Biochemist: A tyrosine sits in a loop of this target, translation initiation factor IF-1 from a Candidatus Dojkabacteria bacterium, facing a helical minibinder. Here are the sequences.

Target: MPDVKSANELKTESVTVEGEVIDILPGLEYMVRIDYNGIQHDVKCYVSGKMRTHYIQLTKGDQVRVEISLYDINQGRITYRLTKRAMSQPPRRPKK

Starting binder: SEERERIRRENVRIFREYKEEIRRLLRELEELSKRSERQRRIFREEKKKALTLLSFLSRVAKGGEGEGRDLIRRASELSIRMLRAYIEEFRREQ

The two are predicted to dock like this:
């Protein structure tokens, strides 16, 4: 099948999922809890170069889009912030 | 719900076949890895990645979603290809 070059190519296989930032780590890394059809998995993620150059800041509780490495599912790359404005309207207060 | 159970059984069956192959390849890689500390380190790293993957995919299979089958196939086949590549590399180093 593939040659030497293929080992690096195989390591780039990924799946895109959504998750929530649950912890902030040193070095612009984040722990993200993804939810795949009710199945949770915690993934250590770095932010994409695009997000870094646009100064996108992440905080605990943010919803994010992540590319999870299929080669090592403990590693992922955050590619987009799906903030509350992207997913929600202003919270409605309970009727009183 | 009877359809979800049928999907679950099929997904578990497919996952089990992949799990058996991945475990077989890990045993082969372990045997080949005795020649050097570099090979032993690679084996330990690859084993950790594979076992983490199998644990996650087991849960995906038991969830009974048709979409999960695709993930099971893609991730398992990638794991198998990587393990086979290391096995080939280690064999050449024998």
């Amino acid at each position: 099948m593939p040659d030497v070059k293929s080992a690096n190519e195989l390591k780039t296989e990924s799946v895109t999922v959504e998750g929530e930032v649950i912890d902030i780590l040193p070095g612009l890394e984040y722990m993200v809890r993804i939810d795949y059809n009710g199945i949770q998995h915690d993934v250590k993620c770095y932010v994409s170069g695009k997000m870094r150059t646009h100064y996108i800041q992440l905080t605990k509780g943010d919803q994010v889009r992540v590319e999870i490495s299929l080669y090592d599912i403990n590693q992922g790359r955050i590619t987009y912030r799906l903030t509350k404005r992207a997913m929600s309207q202003p919270p409605r207060r309970p009727k009183k | 719900s009877e359809e979800r159970e049928r999907i679950r059984r099929e997904n578990v069956r497919i996952f089990r076949e992949y799990k058996e192959e991945i475990r077989r390849l890990l045993r082969e890689l372990e045997e080949l890895s005795k020649r050097s500390e570099r090979q032993r380190r690679i084996f330990r790293e690859e084993k950790k990645k594979a076992l983490t993957l199998l644990s996650f995919l087991s849960r995906v299979a038991k969830g009974g979603e048709g979409e999960g089958r695709d993930l099971i196939r893609r991730a398992s086949e990638l794991s198998i290809r990587m393990l086979r590549a290391y096995i080939e590399e280690f064999r050449r180093e024998q």

How do they meet?

Structural biologist: That is the target's Tyr71, which hydrogen-bonds to Glu46 and Lys49 of the binder's second helix. This helix also covers the target's Ile73, Tyr36 and Ile39, while the third lies against the target's Leu10, Glu13 and Leu70. All structures and outcomes here come from computation, not experiment. Every edit is to the binder, and each design is compared with the template, the best one so far.

Biochemist: What does Arg59Met/Glu65Phe/Tyr86Asp do?

Structural biologist: It is computed to be unfavorable. Methionine keeps Arg59's contact with the target's Ile39 but cannot replace its hydrogen bond to the Gln40 backbone. Phe65, in a loop, adds contact with that same isoleucine, apparently too little to compensate, and Asp86 lies clear of the target.

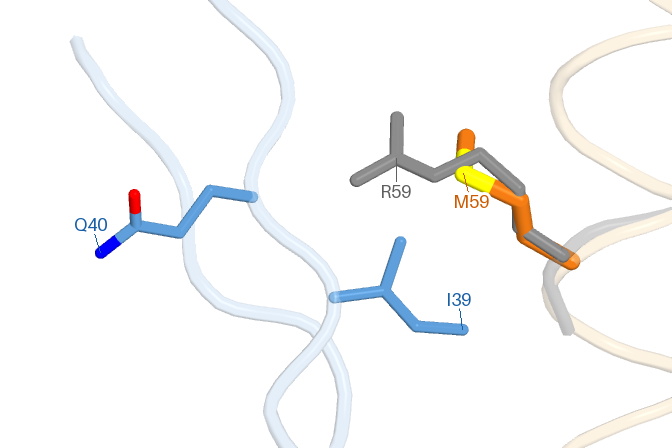
Arg59Met near the target's Ile39 and Gln40, with the old side chain gray, the new one orange and target residues blue. These views use one predicted model apiece and draw its polar contacts as dashes; the discussion ignores those that don't recur across predictions.

Biochemist: And Glu65Gln/Leu71Val?

Structural biologist: That comes out behind in the prediction, although Gln65 gains a hydrogen bond to the backbone of the target's Asn37. Valine still meets the target's Tyr36, but may fill the space less well than leucine.

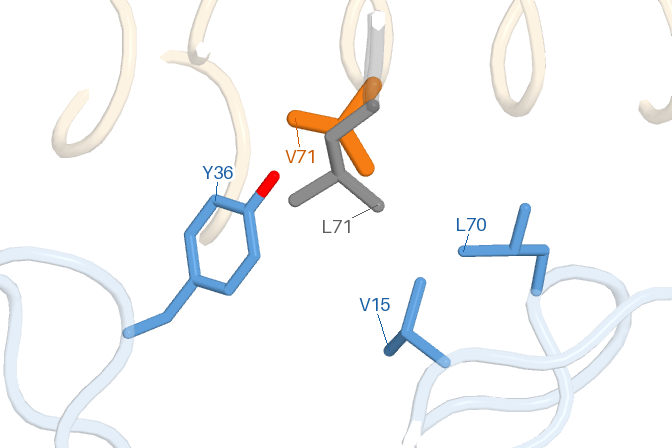
Leu71Val beside the target's Val15, Tyr36 and Leu70.

Biochemist: What about Gly68Ser alone?

Structural biologist: The prediction is essentially level, so the template stays. Glycine, in the third helix, only grazes the target's Tyr36, whereas serine hydrogen-bonds to its Asn37. A surface hydrogen bond competes with water, which may explain the small return.

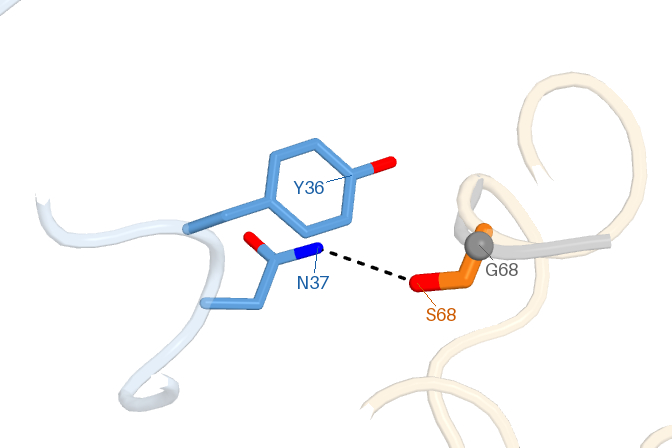
Gly68Ser with the target's Tyr36 and Asn37.

Biochemist: How does Lys48Arg fare?

Structural biologist: It comes out ahead in the prediction and becomes the template. Lysine at this second-helix position has no lasting partner, while arginine forms a salt bridge with the target's Asp72. Its longer reach and flat guanidinium group probably suit that carboxylate.

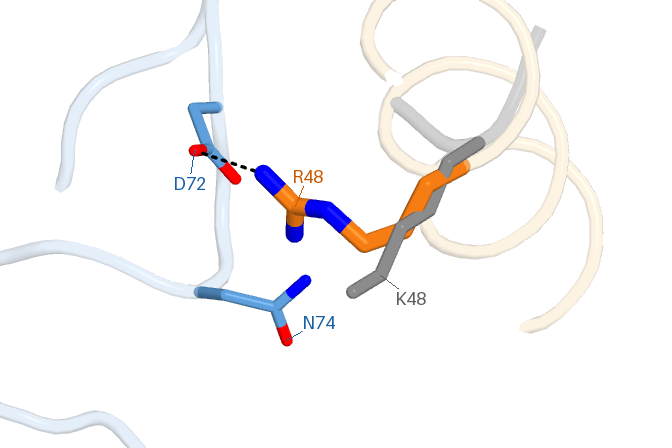
Lys48Arg near the target's Asp72 and Asn74.

Biochemist: What happens with Glu46Lys/Arg48Gln/Val60Ile?

Structural biologist: The design is computed to be strongly unfavorable. Neutral Gln48 gives up the salt bridge. Lys46 hydrogen-bonds to the target's Tyr71 but no longer rests against it, and the binder's Lys49 loses its bond to that tyrosine. Ile60 keeps valine's partners, so the likelier damage is around the target's Tyr71 and Asp72.

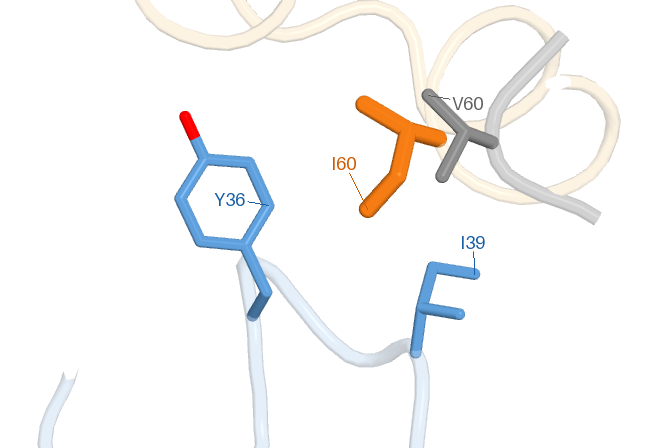
Val60Ile against the target's Tyr36 and Ile39.

Biochemist: And Glu46Asp/Val60Tyr/Glu67Lys?

Structural biologist: Far behind in the prediction. The shorter Asp46 hardly reaches the target's Tyr71, and Lys67 loses an already faint contact. Tyr60 trades the target's Ile39 for Asn37, and the binder's Phe56 also leaves that isoleucine, suggesting the new ring is too bulky.

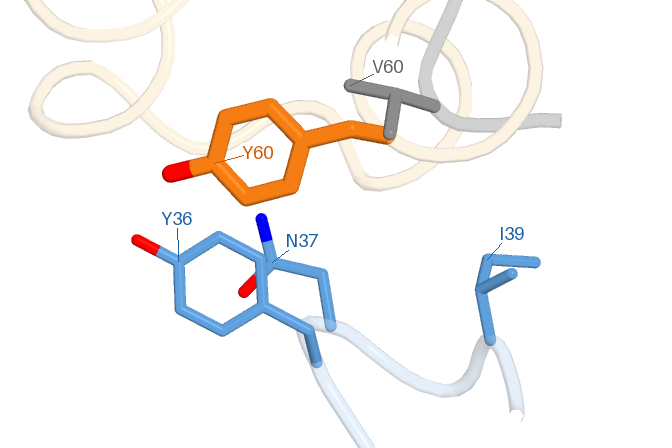
Val60Tyr among the target's Tyr36, Asn37 and Ile39.

Biochemist: Where does Lys49Leu/Leu53Thr/Leu71Tyr land?

Structural biologist: It too is computed to be very unfavorable. Leu49 cannot hydrogen-bond to the target's Tyr71, and the smaller Thr53 lets go of the target's Ile73. The binder's new tyrosine extends to the target's Val15 and Leu70, but the salt bridge from the binder's Arg74 to the target's Glu13 disappears.

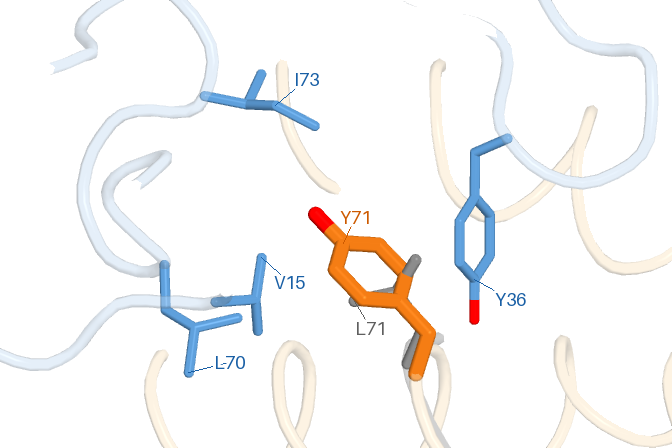
Leu71Tyr with the target's Val15, Tyr36, Leu70 and Ile73.

Biochemist: What of Glu46Asp/Leu53Ile/Leu71Met?

Structural biologist: This comes out far behind in the prediction. Asp46 keeps the hydrogen bond to the target's Tyr71 here, without lying against it. Ile53 still meets the target's Ile73, though the binder's Thr52 no longer does, and Met71 adds the target's Val15. Such modest shifts don't fully explain so large a drop.

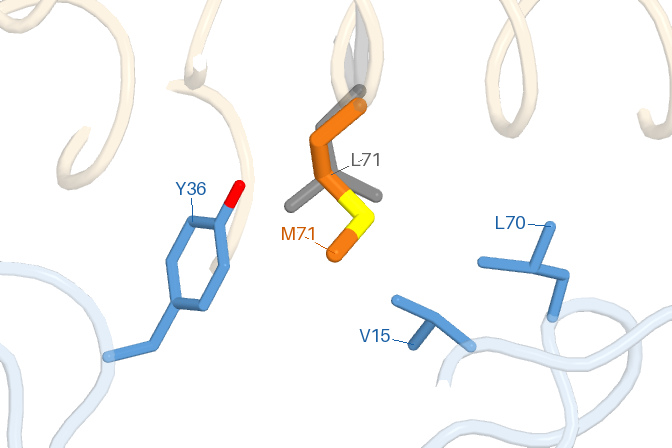
Leu71Met beside the target's Val15, Tyr36 and Leu70.

Biochemist: And Lys49Arg/Val60Ile/Arg81Met?

Structural biologist: The computed effect is sharply unfavorable. Arg49 adds a hydrogen bond to the backbone of the target's Tyr71, and Met81 loses only a faint touch on the target's Leu10. However, the binder's Phe56 separates from the target's Tyr36 and Ile39. It also left that tyrosine in the earlier Ile60 design, so isoleucine may crowd it.

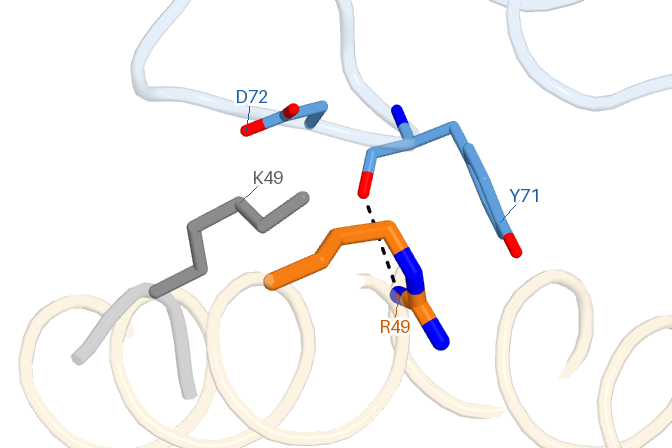
Lys49Arg at the target's Tyr71 and Asp72.

Biochemist: How about Leu53Met/Arg81Met/Tyr86Gly?

Structural biologist: It falls far behind in the prediction, and the binder cannot be placed reliably, so the new contacts are unknown. Leu53 normally covers the target's Ile73, and glycine could weaken the third helix, but either cause is conjecture.

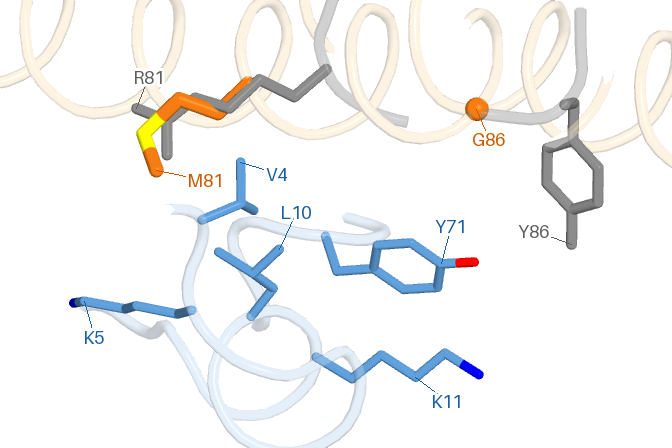
Arg81Met and Tyr86Gly with the target's Val4, Lys5, Leu10, Lys11 and Tyr71.

Biochemist: What does Lys49Met/Leu78Thr give?

Structural biologist: A design computed to be unfavorable. Methionine stays against the target's Tyr71 and Asp72 but lacks lysine's hydrogen bond. Leu78 nestles among the target's Leu10, Glu13, Leu70 and Tyr71, a spot that threonine only skims, perhaps because its hydroxyl dislikes largely nonpolar surroundings.

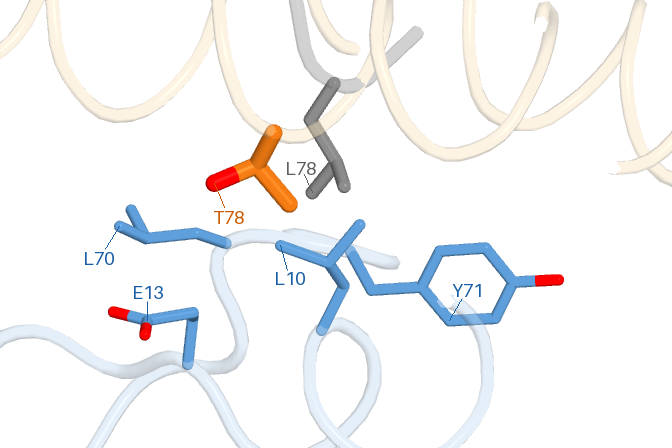
Leu78Thr among the target's Leu10, Glu13, Leu70 and Tyr71.

Biochemist: And Lys49Met/Arg59Phe/Glu65His?

Structural biologist: The prediction puts it far behind, with no trustworthy arrangement of the complex. Methionine and phenylalanine cannot make the side-chain hydrogen bonds that hold the target's Tyr71 and Gln40, so losing both anchors is a plausible cause.

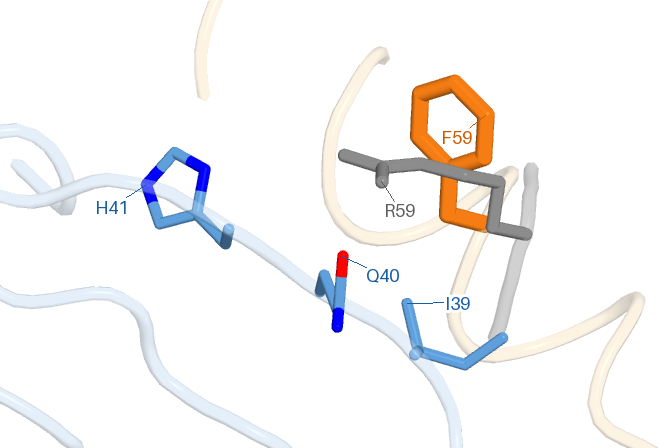
Arg59Phe with the target's Ile39, Gln40 and His41.

Biochemist: What about Lys19Arg/Gly63Ala/Ala85Leu?

Structural biologist: That is computed to be favorable, and all three edits enter the template. None of the old residues holds the target. Leu85 now reaches the target's Ala7, as does the binder's Met82, plausibly extending the hydrophobic surface. Ala63 brushes the target's Ile39 and may steady the second helix, while Arg19, in the first, stays outside the interface. The credit can't be divided.

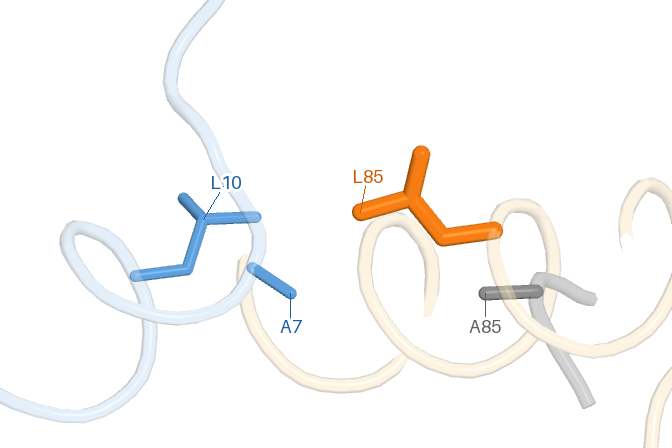
Ala85Leu near the target's Ala7 and Leu10.

Biochemist: How does Arg59Leu/Glu65Asp/Tyr86Lys do?

Structural biologist: It comes out behind in the prediction. Leucine, like methionine earlier, keeps the target's Ile39 but forfeits the Gln40 backbone bond. Asp65 gains a hydrogen bond to the target's Asn37, Lys86 finds no partner, and the binder's Leu78 slips off the target's Tyr71.

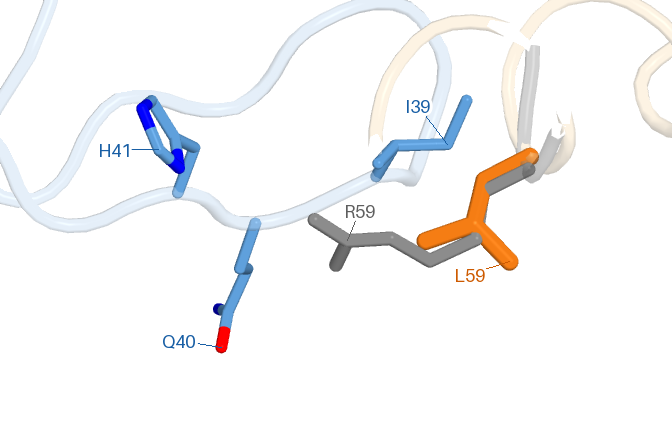
Arg59Leu beside the target's Ile39, Gln40 and His41.

Biochemist: And Glu46Gln/Leu85Phe?

Structural biologist: Computed to be unfavorable. Phe85 meets the target's Ala7 as leucine does. Gln46 preserves the hydrogen bond to the target's Tyr71 but loses the snug contact, so the bond alone seems insufficient.

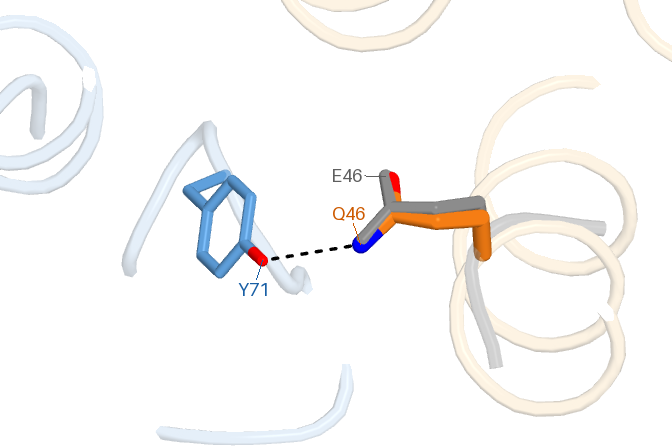
Glu46Gln facing the target's Tyr71.

Biochemist: What comes of Leu78Ile/Leu85Phe/Tyr86Lys?

Structural biologist: The computed result is about unchanged, and the template stands. Phe85 spreads over the target's Ser6, Ala7 and Leu10. Against that, Ile78 loses the target's Tyr71, and Lys86 brings positive charge near the target's Lys11. These effects may cancel.

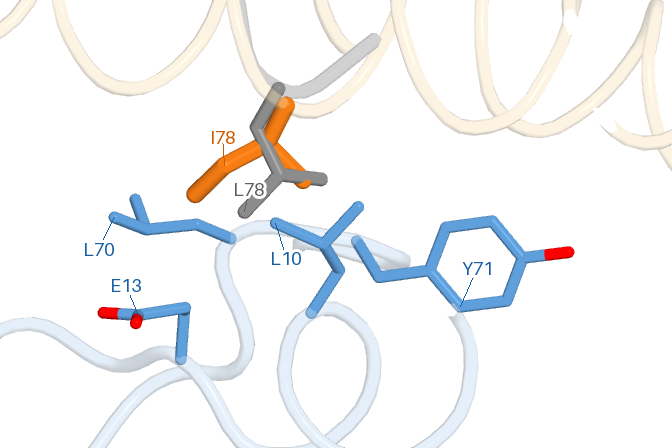
Leu78Ile among the target's Leu10, Glu13, Leu70 and Tyr71.

Biochemist: And Glu67Thr/Met82Tyr?

Structural biologist: That lands far behind in the prediction. Thr67 drops a hydrogen bond to the target's Asn37. Flexible Met82 fits among the target's Ala7, Leu10, Lys11 and Tyr71, whereas tyrosine keeps only the last and picks up Val4. The binder's Leu85 also loses the target's Ala7, as though the rigid ring displaces the target's helix.

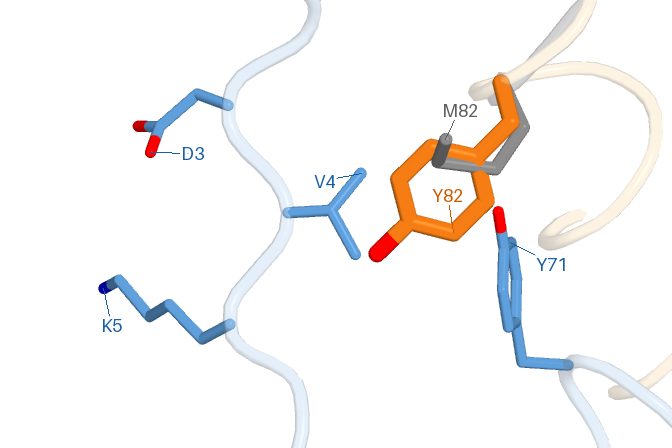
Met82Tyr with the target's Asp3, Val4, Lys5 and Tyr71, the old binder overlaid on the new pose.

Biochemist: What does Gly68Ser/Leu78Val do?

Structural biologist: It is computed to be favorable and becomes the template. Ser68 again hydrogen-bonds to the target's Asn37, and the binder's Ala63 settles against the target's Ile39. Val78 retains all of leucine's partners, including the target's Tyr71, so a compact nonpolar group may fit more comfortably. Serine alone was neutral on an earlier template, which points toward valine or the combination without settling it.

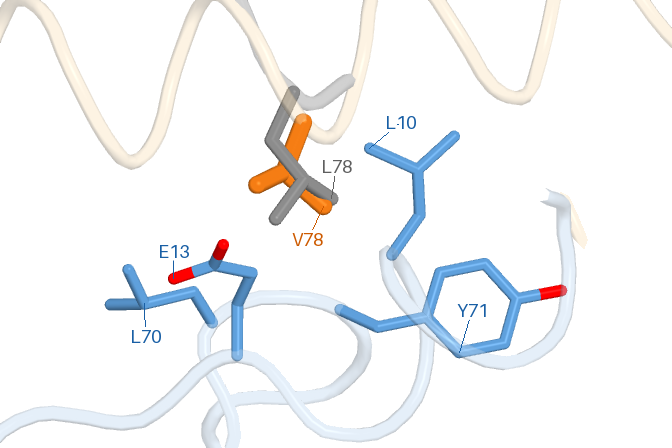
Leu78Val among the target's Leu10, Glu13, Leu70 and Tyr71.

Biochemist: And Glu46Leu/Leu71Pro/Leu85Val?

Structural biologist: It comes out far behind in the prediction. Leu46 touches the target's Tyr71 without hydrogen-bonding, and Val85 has only glancing contacts. Pro71 loses the target's Val15 and probably distorts the third helix, since the binder's Arg74 releases the target's Glu13 and Ser14, and the binder's Arg81 releases the target's Asp3.

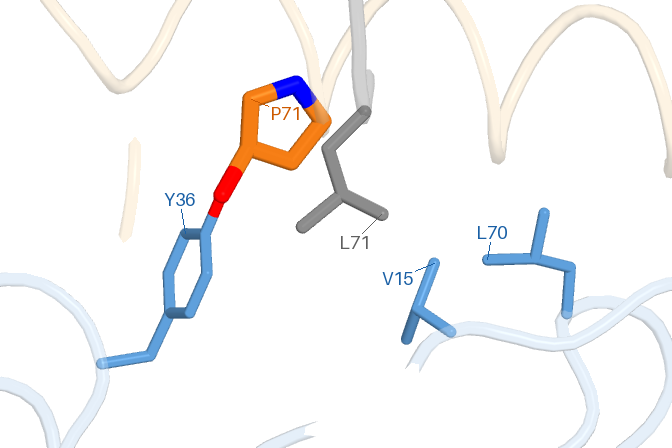
Leu71Pro beside the target's Val15, Tyr36 and Leu70.

Biochemist: Which design is best overall?

Structural biologist: The one carrying Lys19Arg/Lys48Arg/Gly63Ala/Gly68Ser/Leu78Val/Ala85Leu. It comes out far ahead of the start in the prediction, with a confidently modelled interface, although Arg48's salt bridge is not among its steady contacts.

Its sequence is: SEERERIRRENVRIFREYREEIRRLLRELEELSKRSERQRRIFREEKRKALTLLSFLSRVAKAGEGESRDLIRRASEVSIRMLRLYIEEFRREQ

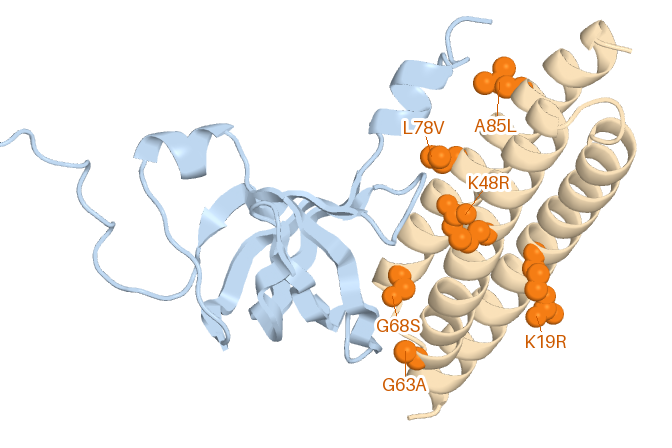
The final complex, with the target pale blue, the binder pale orange and side chains that differ from the start as orange spheres.

Biochemist: So what does this target want from a binder?

Structural biologist: The predictions favor Glu46 and Lys49, which both hydrogen-bond to the target's Tyr71 and lie against it. They favor Arg59 for the target's Gln40 backbone, retain Arg74 at the target's Glu13 and Ser14, and prefer arginine to lysine at binder position 48, near the target's Asp72.

Elsewhere they favor well-sized hydrophobic side chains: Leu53 and Phe56 over the target's Ile73, Val60 and Leu71 at its Tyr36, Ala63 at its Ile39, and Val78, Met82 and Leu85 along its helix bearing Ala7 and Leu10.

Since most edits come in groups, the cautions are inferences. In the binder, avoid nonpolar replacements at 46, 49 and 59, extra bulk at 60, an aromatic ring at 82, a polar group at 78 and proline in the third helix. Extra hydrogen bonds to the target's Asn37 seem to offer little predicted benefit by themselves.